Researcher: The target is a phage tail fibre protein N-terminal domain-containing protein, possibly just one domain of it: MALKLQFTQQGLAACLDAQSKGLKAEITHMAFGDAAYNPSQNQTQLNNERERIEINDWQDGGQNMRMAGVFDGELEYAIREIGIFLSDGTLLGVYSQSGKTLGYRTPAVKVIQWFTLNLSALPTNSVTVVVGAENLNLVLDAEFIAAAASFLNTGAAIIKNAHWNMQLSERIRTMEGSL

The starting minibinder is: QSLFEQFKTLIKALFQKIFELQDEVLEEYEEDSEEFEHGKELYEELLADKEEYQKLYEQFQDILDGIEAGMSDTEAENKLKNFLEDLKDFHENR

In silico complex, binder last:
Amino acid sequence: MALKLQFTQQGLAACLDAQSKGLKAEITHMAFGDAAYNPSQNQTQLNNERERIEINDWQDGGQNMRMAGVFDGELEYAIREIGIFLSDGTLLGVYSQSGKTLGYRTPAVKVIQWFTLNLSALPTNSVTVVVGAENLNLVLDAEFIAAAASFLNTGAAIIKNAHWNMQLSERIRTMEGSL
Amino acid sequence: QSLFEQFKTLIKALFQKIFELQDEVLEEYEEDSEEFEHGKELYEELLADKEEYQKLYEQFQDILDGIEAGMSDTEAENKLKNFLEDLKDFHENR
Repeated sequence: MALKLQFTQQGLAACLDAQSKGLKAEITHMAFGDAAYNPSQNQTQLNNERERIEINDWQDGGQNMRMAGVFDGELEYAIREIGIFLSDGTLLGVYSQSGKTLGYRTPAVKVIQWFTLNLSALPTNSVTVVVGAENLNLVLDAEFIAAAASFLNTGAAIIKNAHWNMQLSERIRTMEGSL
Repeated sequence: QSLFEQFKTLIKALFQKIFELQDEVLEEYEEDSEEFEHGKELYEELLADKEEYQKLYEQFQDILDGIEAGMSDTEAENKLKNFLEDLKDFHENR
């Protein structure tokens, strides 16, 4: 589900400033917090930030931007607010809603979180994503592992079928020789 | 258990299963036997497939060894993507 972020005045100003210089504001981090509220444009930080990570991957969707990060810290908390940050530490946008819990973080379970940022509320061509250190866990997601396993399981099934075909062929040969 | 460890354990077990299945077939039928001559084309295909699976397994092991020896994340990602593509290409050409 695409998040409808409340963009901050400071974040919008940073995007406009970068655009006026022929540059783009750089999105570098996302964060989770456990406060639930209706964000305001004047907000400069999350209400109760618990975990912040570097963005590990992104996709340009034209009107949207999809970003991903891995949250694997040691804290336990309810995920109730999400912040998107520029390279200079400026909070660009916040998602939260009064009375809503988005999920839970525990040290036992890593969370790979994809977010969709709607670019229509930002100045045209004013933002980009700068990813941090490459994260091998993002490359080795469940779909990657399942695809590799599917090909190998298919290979095993083909070998079993070939074996069965050889056994059937031998039974037919033997029967024909008896006739 | 990390996704890397799950990947390593699962894929290694699947390759081992494939080699065991192939060896069972190949050991059951001896070259120059009446059974071998009857199904010769299938035996030759199994032998060729075995060679390809051995190459893919060596590629897999090289990636694991590289990661454990400190291969860069960029190099590891590229080699893993190539490994998946090689698996796909082999199975699509069968």

Where do they meet?

Modeller: The binder's three helices lie along a target helix, largely nonpolar from Phe144 to Ile159 and more polar toward Arg173, and reach the loop preceding it. All structures and outcomes here are computed, with no experimental confirmation.

Researcher: The first mutant changes glutamate 28 to phenylalanine and glycine 39 to serine. Glu28, in helix 1, hydrogen-bonds to target His163; Gly39, in helix 2, grazes target Met166. Which way does binding move?

Modeller: Predicted binding deteriorates sharply, so the start remains our reference, the best design so far. No reliable pose emerges. Losing the hydrogen bond may matter, but neither edit is isolated.

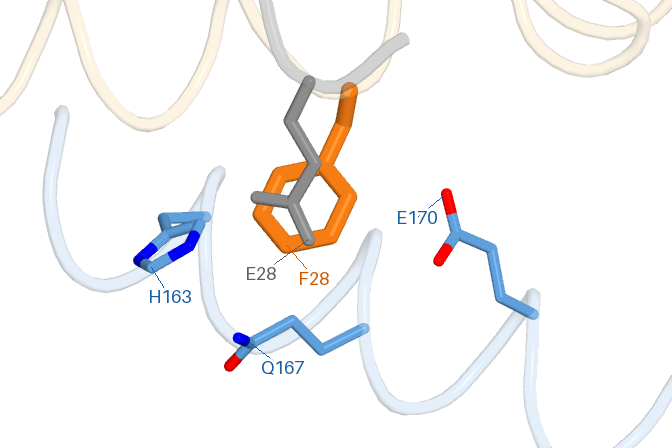
Glutamate 28 to phenylalanine, with the old side chain gray, the new one orange, and target His163, Gln167 and Glu170 blue. Here and below, any dashes link polar atoms that lie close in one sampled model; the text counts only contacts that most of the models share.

Researcher: Is leucine 84 to methionine with arginine 94 to isoleucine a gain or a loss? Leu84, in helix 3, sits against target Phe144, Ala147, Ala148 and Phe151; the terminal Arg94 meets target Ile158.

Modeller: A predicted gain, and this mutant becomes the reference. Both new residues keep those partners, although binder Leu87 loses target Phe151. Flexible methionine may fit the aromatic patch better, or isoleucine may better suit its nonpolar neighbour.

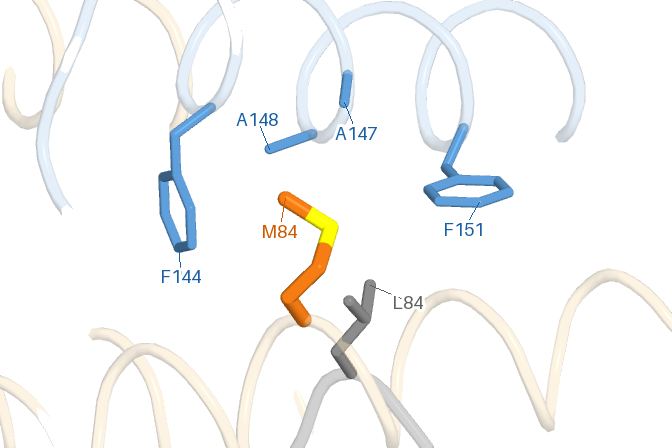
Leucine 84 to methionine, with target Phe144, Ala147, Ala148 and Phe151.

Researcher: Suppose we change leucine 3 to asparagine and isoleucine 18 to glycine, both in helix 1. Leu3 touches target Asp141 and Ile145; Ile18 touches target Leu152, Ala156 and Ile159. What happens?

Modeller: Binding is expected to weaken greatly, and the binder cannot be placed with confidence. Both edits remove nonpolar surface, and glycine may also loosen the helix.

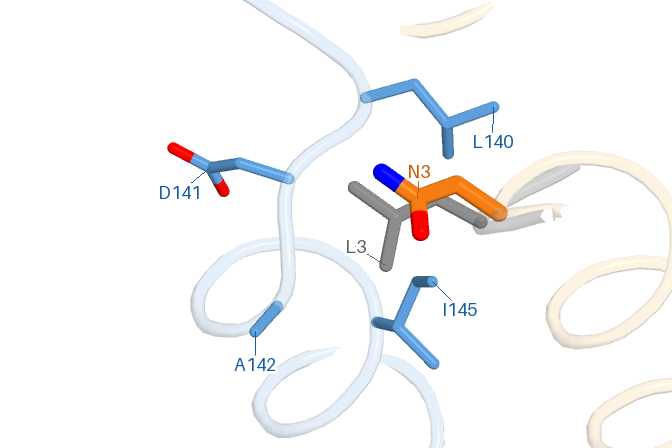
Leucine 3 to asparagine, overlaid on the earlier pose near target Asp141 and Ile145.

Researcher: How does glutamate 28 to asparagine with glutamate 77 to leucine fare? Glu28 bonds to target His163; Glu77, in helix 3, touches target Val139 near the like-charged Glu134.

Modeller: It fares far worse in the prediction. Asn28 only brushes His163, while Leu77 meets target Glu134, Asn135 and Leu138, and packing shifts elsewhere. The lost hydrogen bond is a plausible cause.

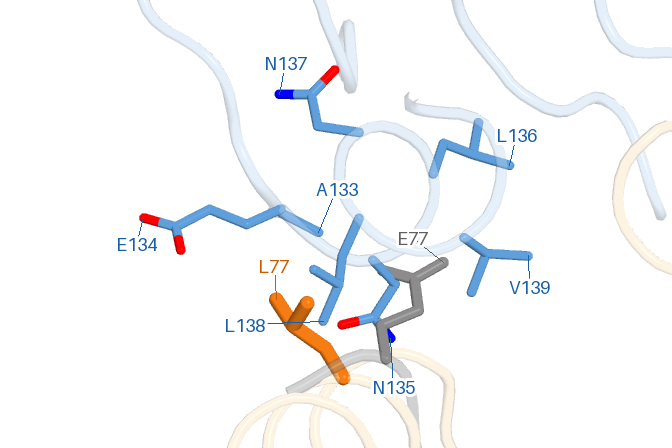
Glutamate 77 to leucine, beside the target stretch from Ala133 to Val139.

Researcher: Which way does binding go with glycine 39 to histidine and lysine 81 to leucine? Gly39 scarcely reaches target Met166; Lys81, in helix 3, rests on target Val139.

Modeller: Predicted binding improves, and both edits join the reference. His39 lies against target Met166 and Glu170, hydrogen-bonding to the latter, while Leu81 keeps Val139. Binder Tyr29 and Tyr43 gain contacts as helix 1 sheds some. Histidine may fill a gap and leucine may suit valine better, but their contributions cannot be separated.

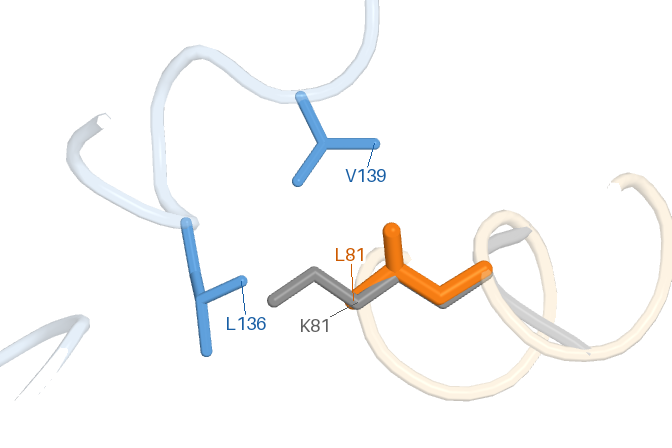
Lysine 81 to leucine, with target Leu136 and Val139.

Researcher: Is glutamate 34 to aspartate with glutamate 85 to glutamine a gain or a loss? Glu34, in helix 2, forms a salt bridge with target Arg173; Glu85, in helix 3, has no lasting target contact.

Modeller: Seemingly neither, as modelled, so the reference stands. Asp34 keeps the bridge despite being shorter, and Gln85 stays off the target, which probably explains the tie.

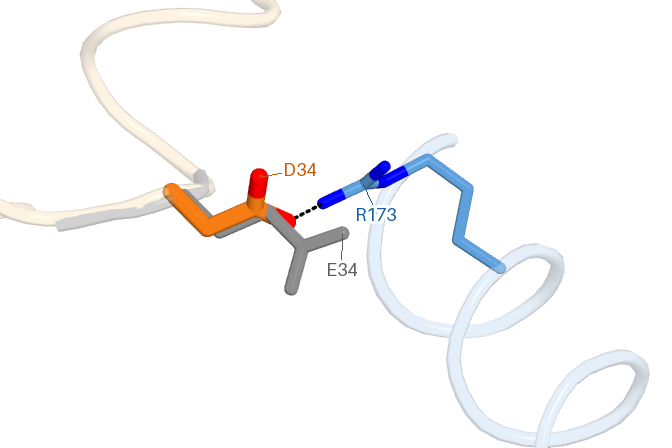
Glutamate 34 to aspartate, with target Arg173.

Researcher: Suppose we introduce leucine 10 to glutamine and glutamate 77 to proline. Leu10, in helix 1, skims target Ile145 and Ala149; Glu77 now touches target Leu136 and Val139, near the target's like-charged Asp57.

Modeller: Little change is predicted. Gln10 still skims Ile145, and Pro77 meets target Asn137. Both positions seem peripheral enough to accept quite different chemistry.

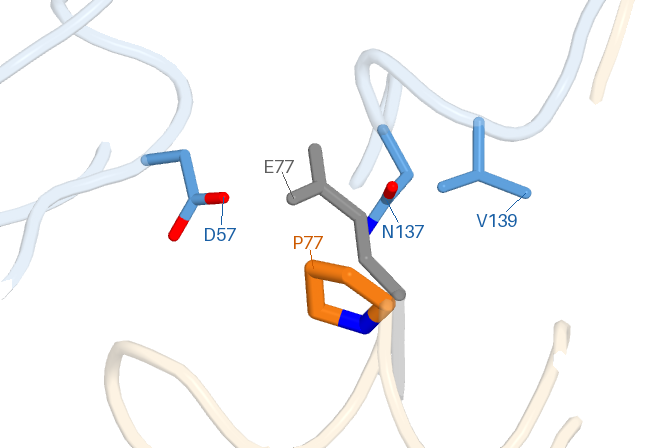
Glutamate 77 to proline, with target Asp57, Asn137 and Val139.

Researcher: How does histidine 38 to glutamate with glutamate 77 to methionine fare? His38, in helix 2, leans on target Arg173, and Glu77 on target Leu136 and Val139.

Modeller: About equally, by the prediction. Glu38 touches Arg173 without forming a salt bridge. Met77 keeps both loop contacts and adds target Ile112, apparently to little net effect.

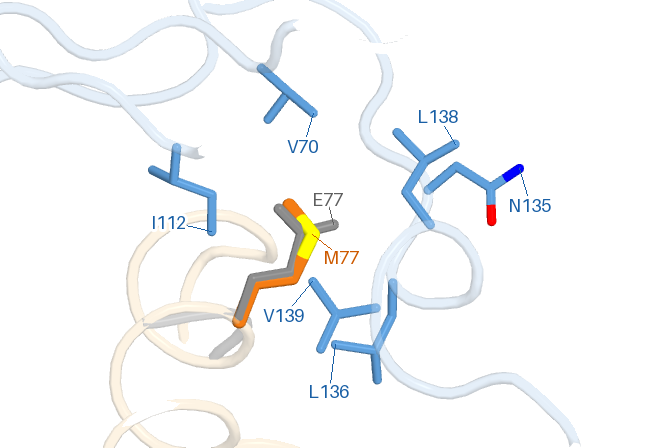
Glutamate 77 to methionine, with target Ile112, Leu136 and Val139.

Researcher: What is the direction for glutamate 28 to arginine with asparagine 82 to proline? Glu28 bonds to target His163 and now touches Met166; Asn82, in helix 3, has no regular target partner.

Modeller: Downward: computed binding deteriorates. Arg28 hardly reaches His163, and Pro82 makes no lasting contact. The missing hydrogen bond is again suspect, though proline could also strain helix 3.

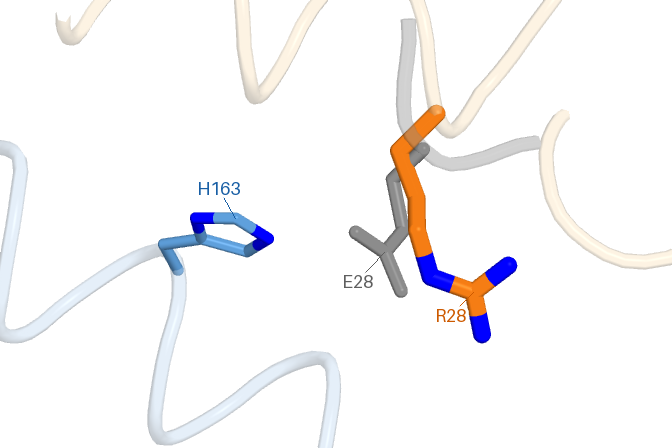
Glutamate 28 to arginine, with target His163.

Researcher: Is leucine 21 to valine with glutamate 77 to methionine a gain or a loss? Leu21, in helix 1, covers target Ala156, Ile159 and Lys160; Glu77 meets target Leu136 and Val139.

Modeller: A predicted wash. Val21 loses only Ala156, and Met77 adds target Asn135 and Leu138. The smaller valine perhaps preserves enough nonpolar packing.

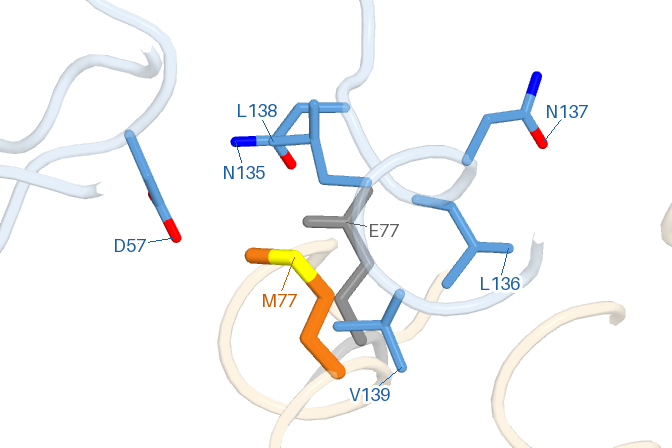
Glutamate 77 to methionine, with target Asp57 and Asn135 through Val139.

Researcher: What would happen with glutamate 77 to glutamine and asparagine 78 to glutamine? Glu77 has those same loop contacts, and its neighbour Asn78 grazes target Trp114.

Modeller: Probably little change in modelled binding. Gln77 adds target Leu138 and a hydrogen bond to the Asn135 backbone, while Gln78 has no steady partner. Extra contacts from position 77 seem to count for little.

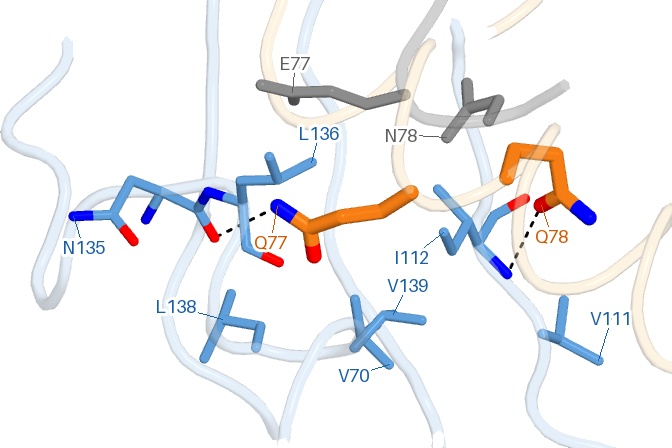
Glutamate 77 and asparagine 78, each to glutamine, with target Asn135, Leu136, Leu138 and Val139.

Researcher: How does leucine 14 to lysine with glutamate 34 to aspartate compare? Leu14, in helix 1, contacts target Ala149 and Leu152; Glu34 pairs with target Arg173.

Modeller: It is predicted to fare about equally. Lys14 keeps Leu152 and hydrogen-bonds to target Asn153, perhaps because its long stem can pack while its tip finds a polar partner. Asp34 barely reaches Arg173 here, so that bridge may be dispensable.

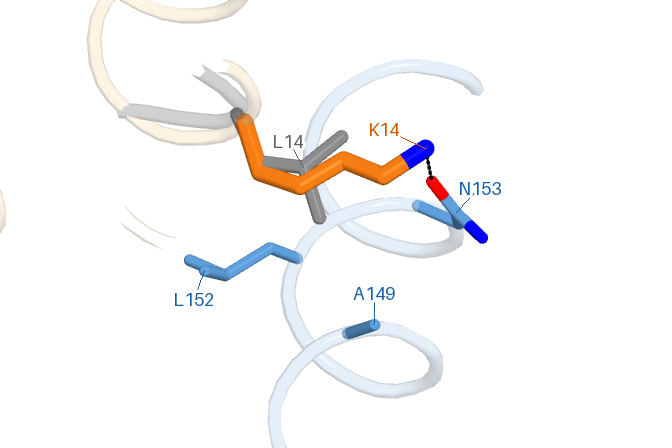
Leucine 14 to lysine, with target Ala149, Leu152 and Asn153.

Researcher: Which way does binding move with isoleucine 18 to leucine and leucine 21 to proline? Ile18 sits on target Leu152 and Ala156, and Leu21 on target Ala156, Ile159 and Lys160.

Modeller: Steeply downward in the prediction, with no dependable pose. Proline lacks the backbone hydrogen a helix needs and probably disrupts helix 1, though Leu18 may contribute.

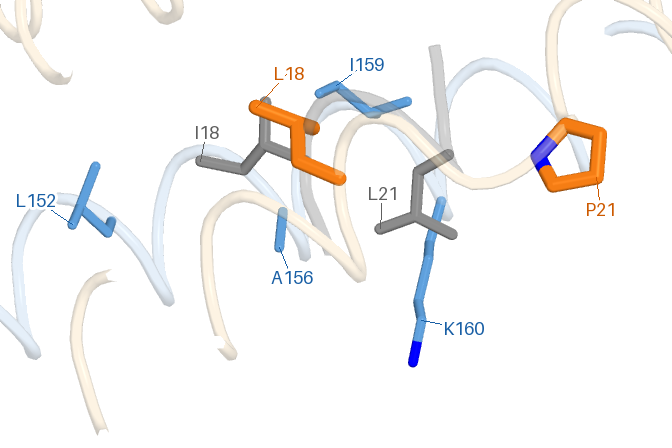
Isoleucine 18 to leucine and leucine 21 to proline, overlaid on the earlier pose near target Leu152, Ala156, Ile159 and Lys160.

Researcher: Is phenylalanine 7 to tyrosine with leucine 87 to histidine a gain or a loss? Phe7, in helix 1, nestles against target Leu140, Phe144 and Ile145; Leu87, in helix 3, against target Ala148 and Leu152.

Modeller: A large predicted loss. Tyr7 keeps Ile145 but shifts to target Asp141 and Ala142, His87 only brushes target Phe151, and binder Leu3 loses its contacts. Polar groups seem unwelcome in this greasy patch, though either edit could be responsible.

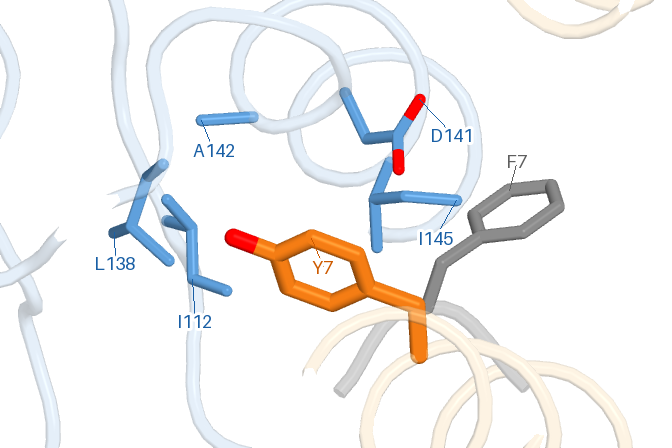
Phenylalanine 7 to tyrosine, with target Asp141, Ala142 and Ile145.

Researcher: Suppose we change histidine 39 to glutamine and leucine 87 to phenylalanine. His39 touches target Met166 and bonds to Glu170; Leu87 lies on target Ala148 and Leu152.

Modeller: Binding is expected to weaken greatly. Gln39 keeps Met166 but bonds to target Ser169 instead, and Phe87 trades Ala148 for target Phe151. Losing Glu170 may hurt, or the ring may be too bulky beside Ala148.

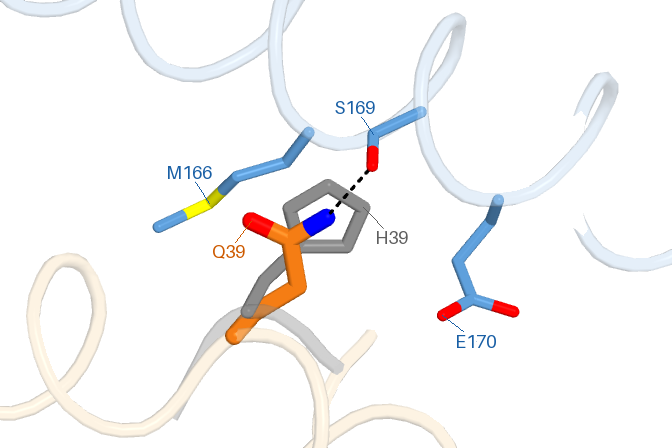
Histidine 39 to glutamine, with target Met166, Ser169 and Glu170.

Researcher: Which design is best overall?

Modeller: The reference carrying leucine 84 to methionine, arginine 94 to isoleucine, glycine 39 to histidine and lysine 81 to leucine. Its interface is confidently modelled, and its predicted binding is far better than the start's: QSLFEQFKTLIKALFQKIFELQDEVLEEYEEDSEEFEHHKELYEELLADKEEYQKLYEQFQDILDGIEAGMSDTEAENKLLNFMEDLKDFHENI

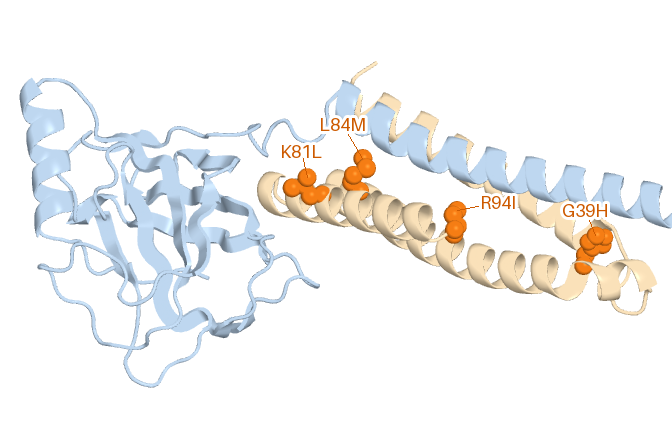
The final complex, with the target pale blue, the binder pale orange and the changed side chains as orange spheres.

Researcher: What does this target want from a binder?

Modeller: The predictions favor nonpolar cover from target Leu140 to Ile159, supplied by binder Leu3, Phe7, Ile11, Ile18, Leu21, Met84 and Leu87, with Leu81 and Ile94 at the edges. Farther along, they favor hydrogen bonds from binder Glu28 to target His163 and from binder His39 to target Glu170. Binder positions 10, 14, 34, 38 and 77 can accept substitutions, with no evident benefit.

Because the edits come in pairs, individual blame is tentative. Still, the predictions argue against replacing Glu28, putting polar groups or extra bulk into the nonpolar core, and placing glycine or proline within the binding stretch of helix 1 or proline midway along helix 3.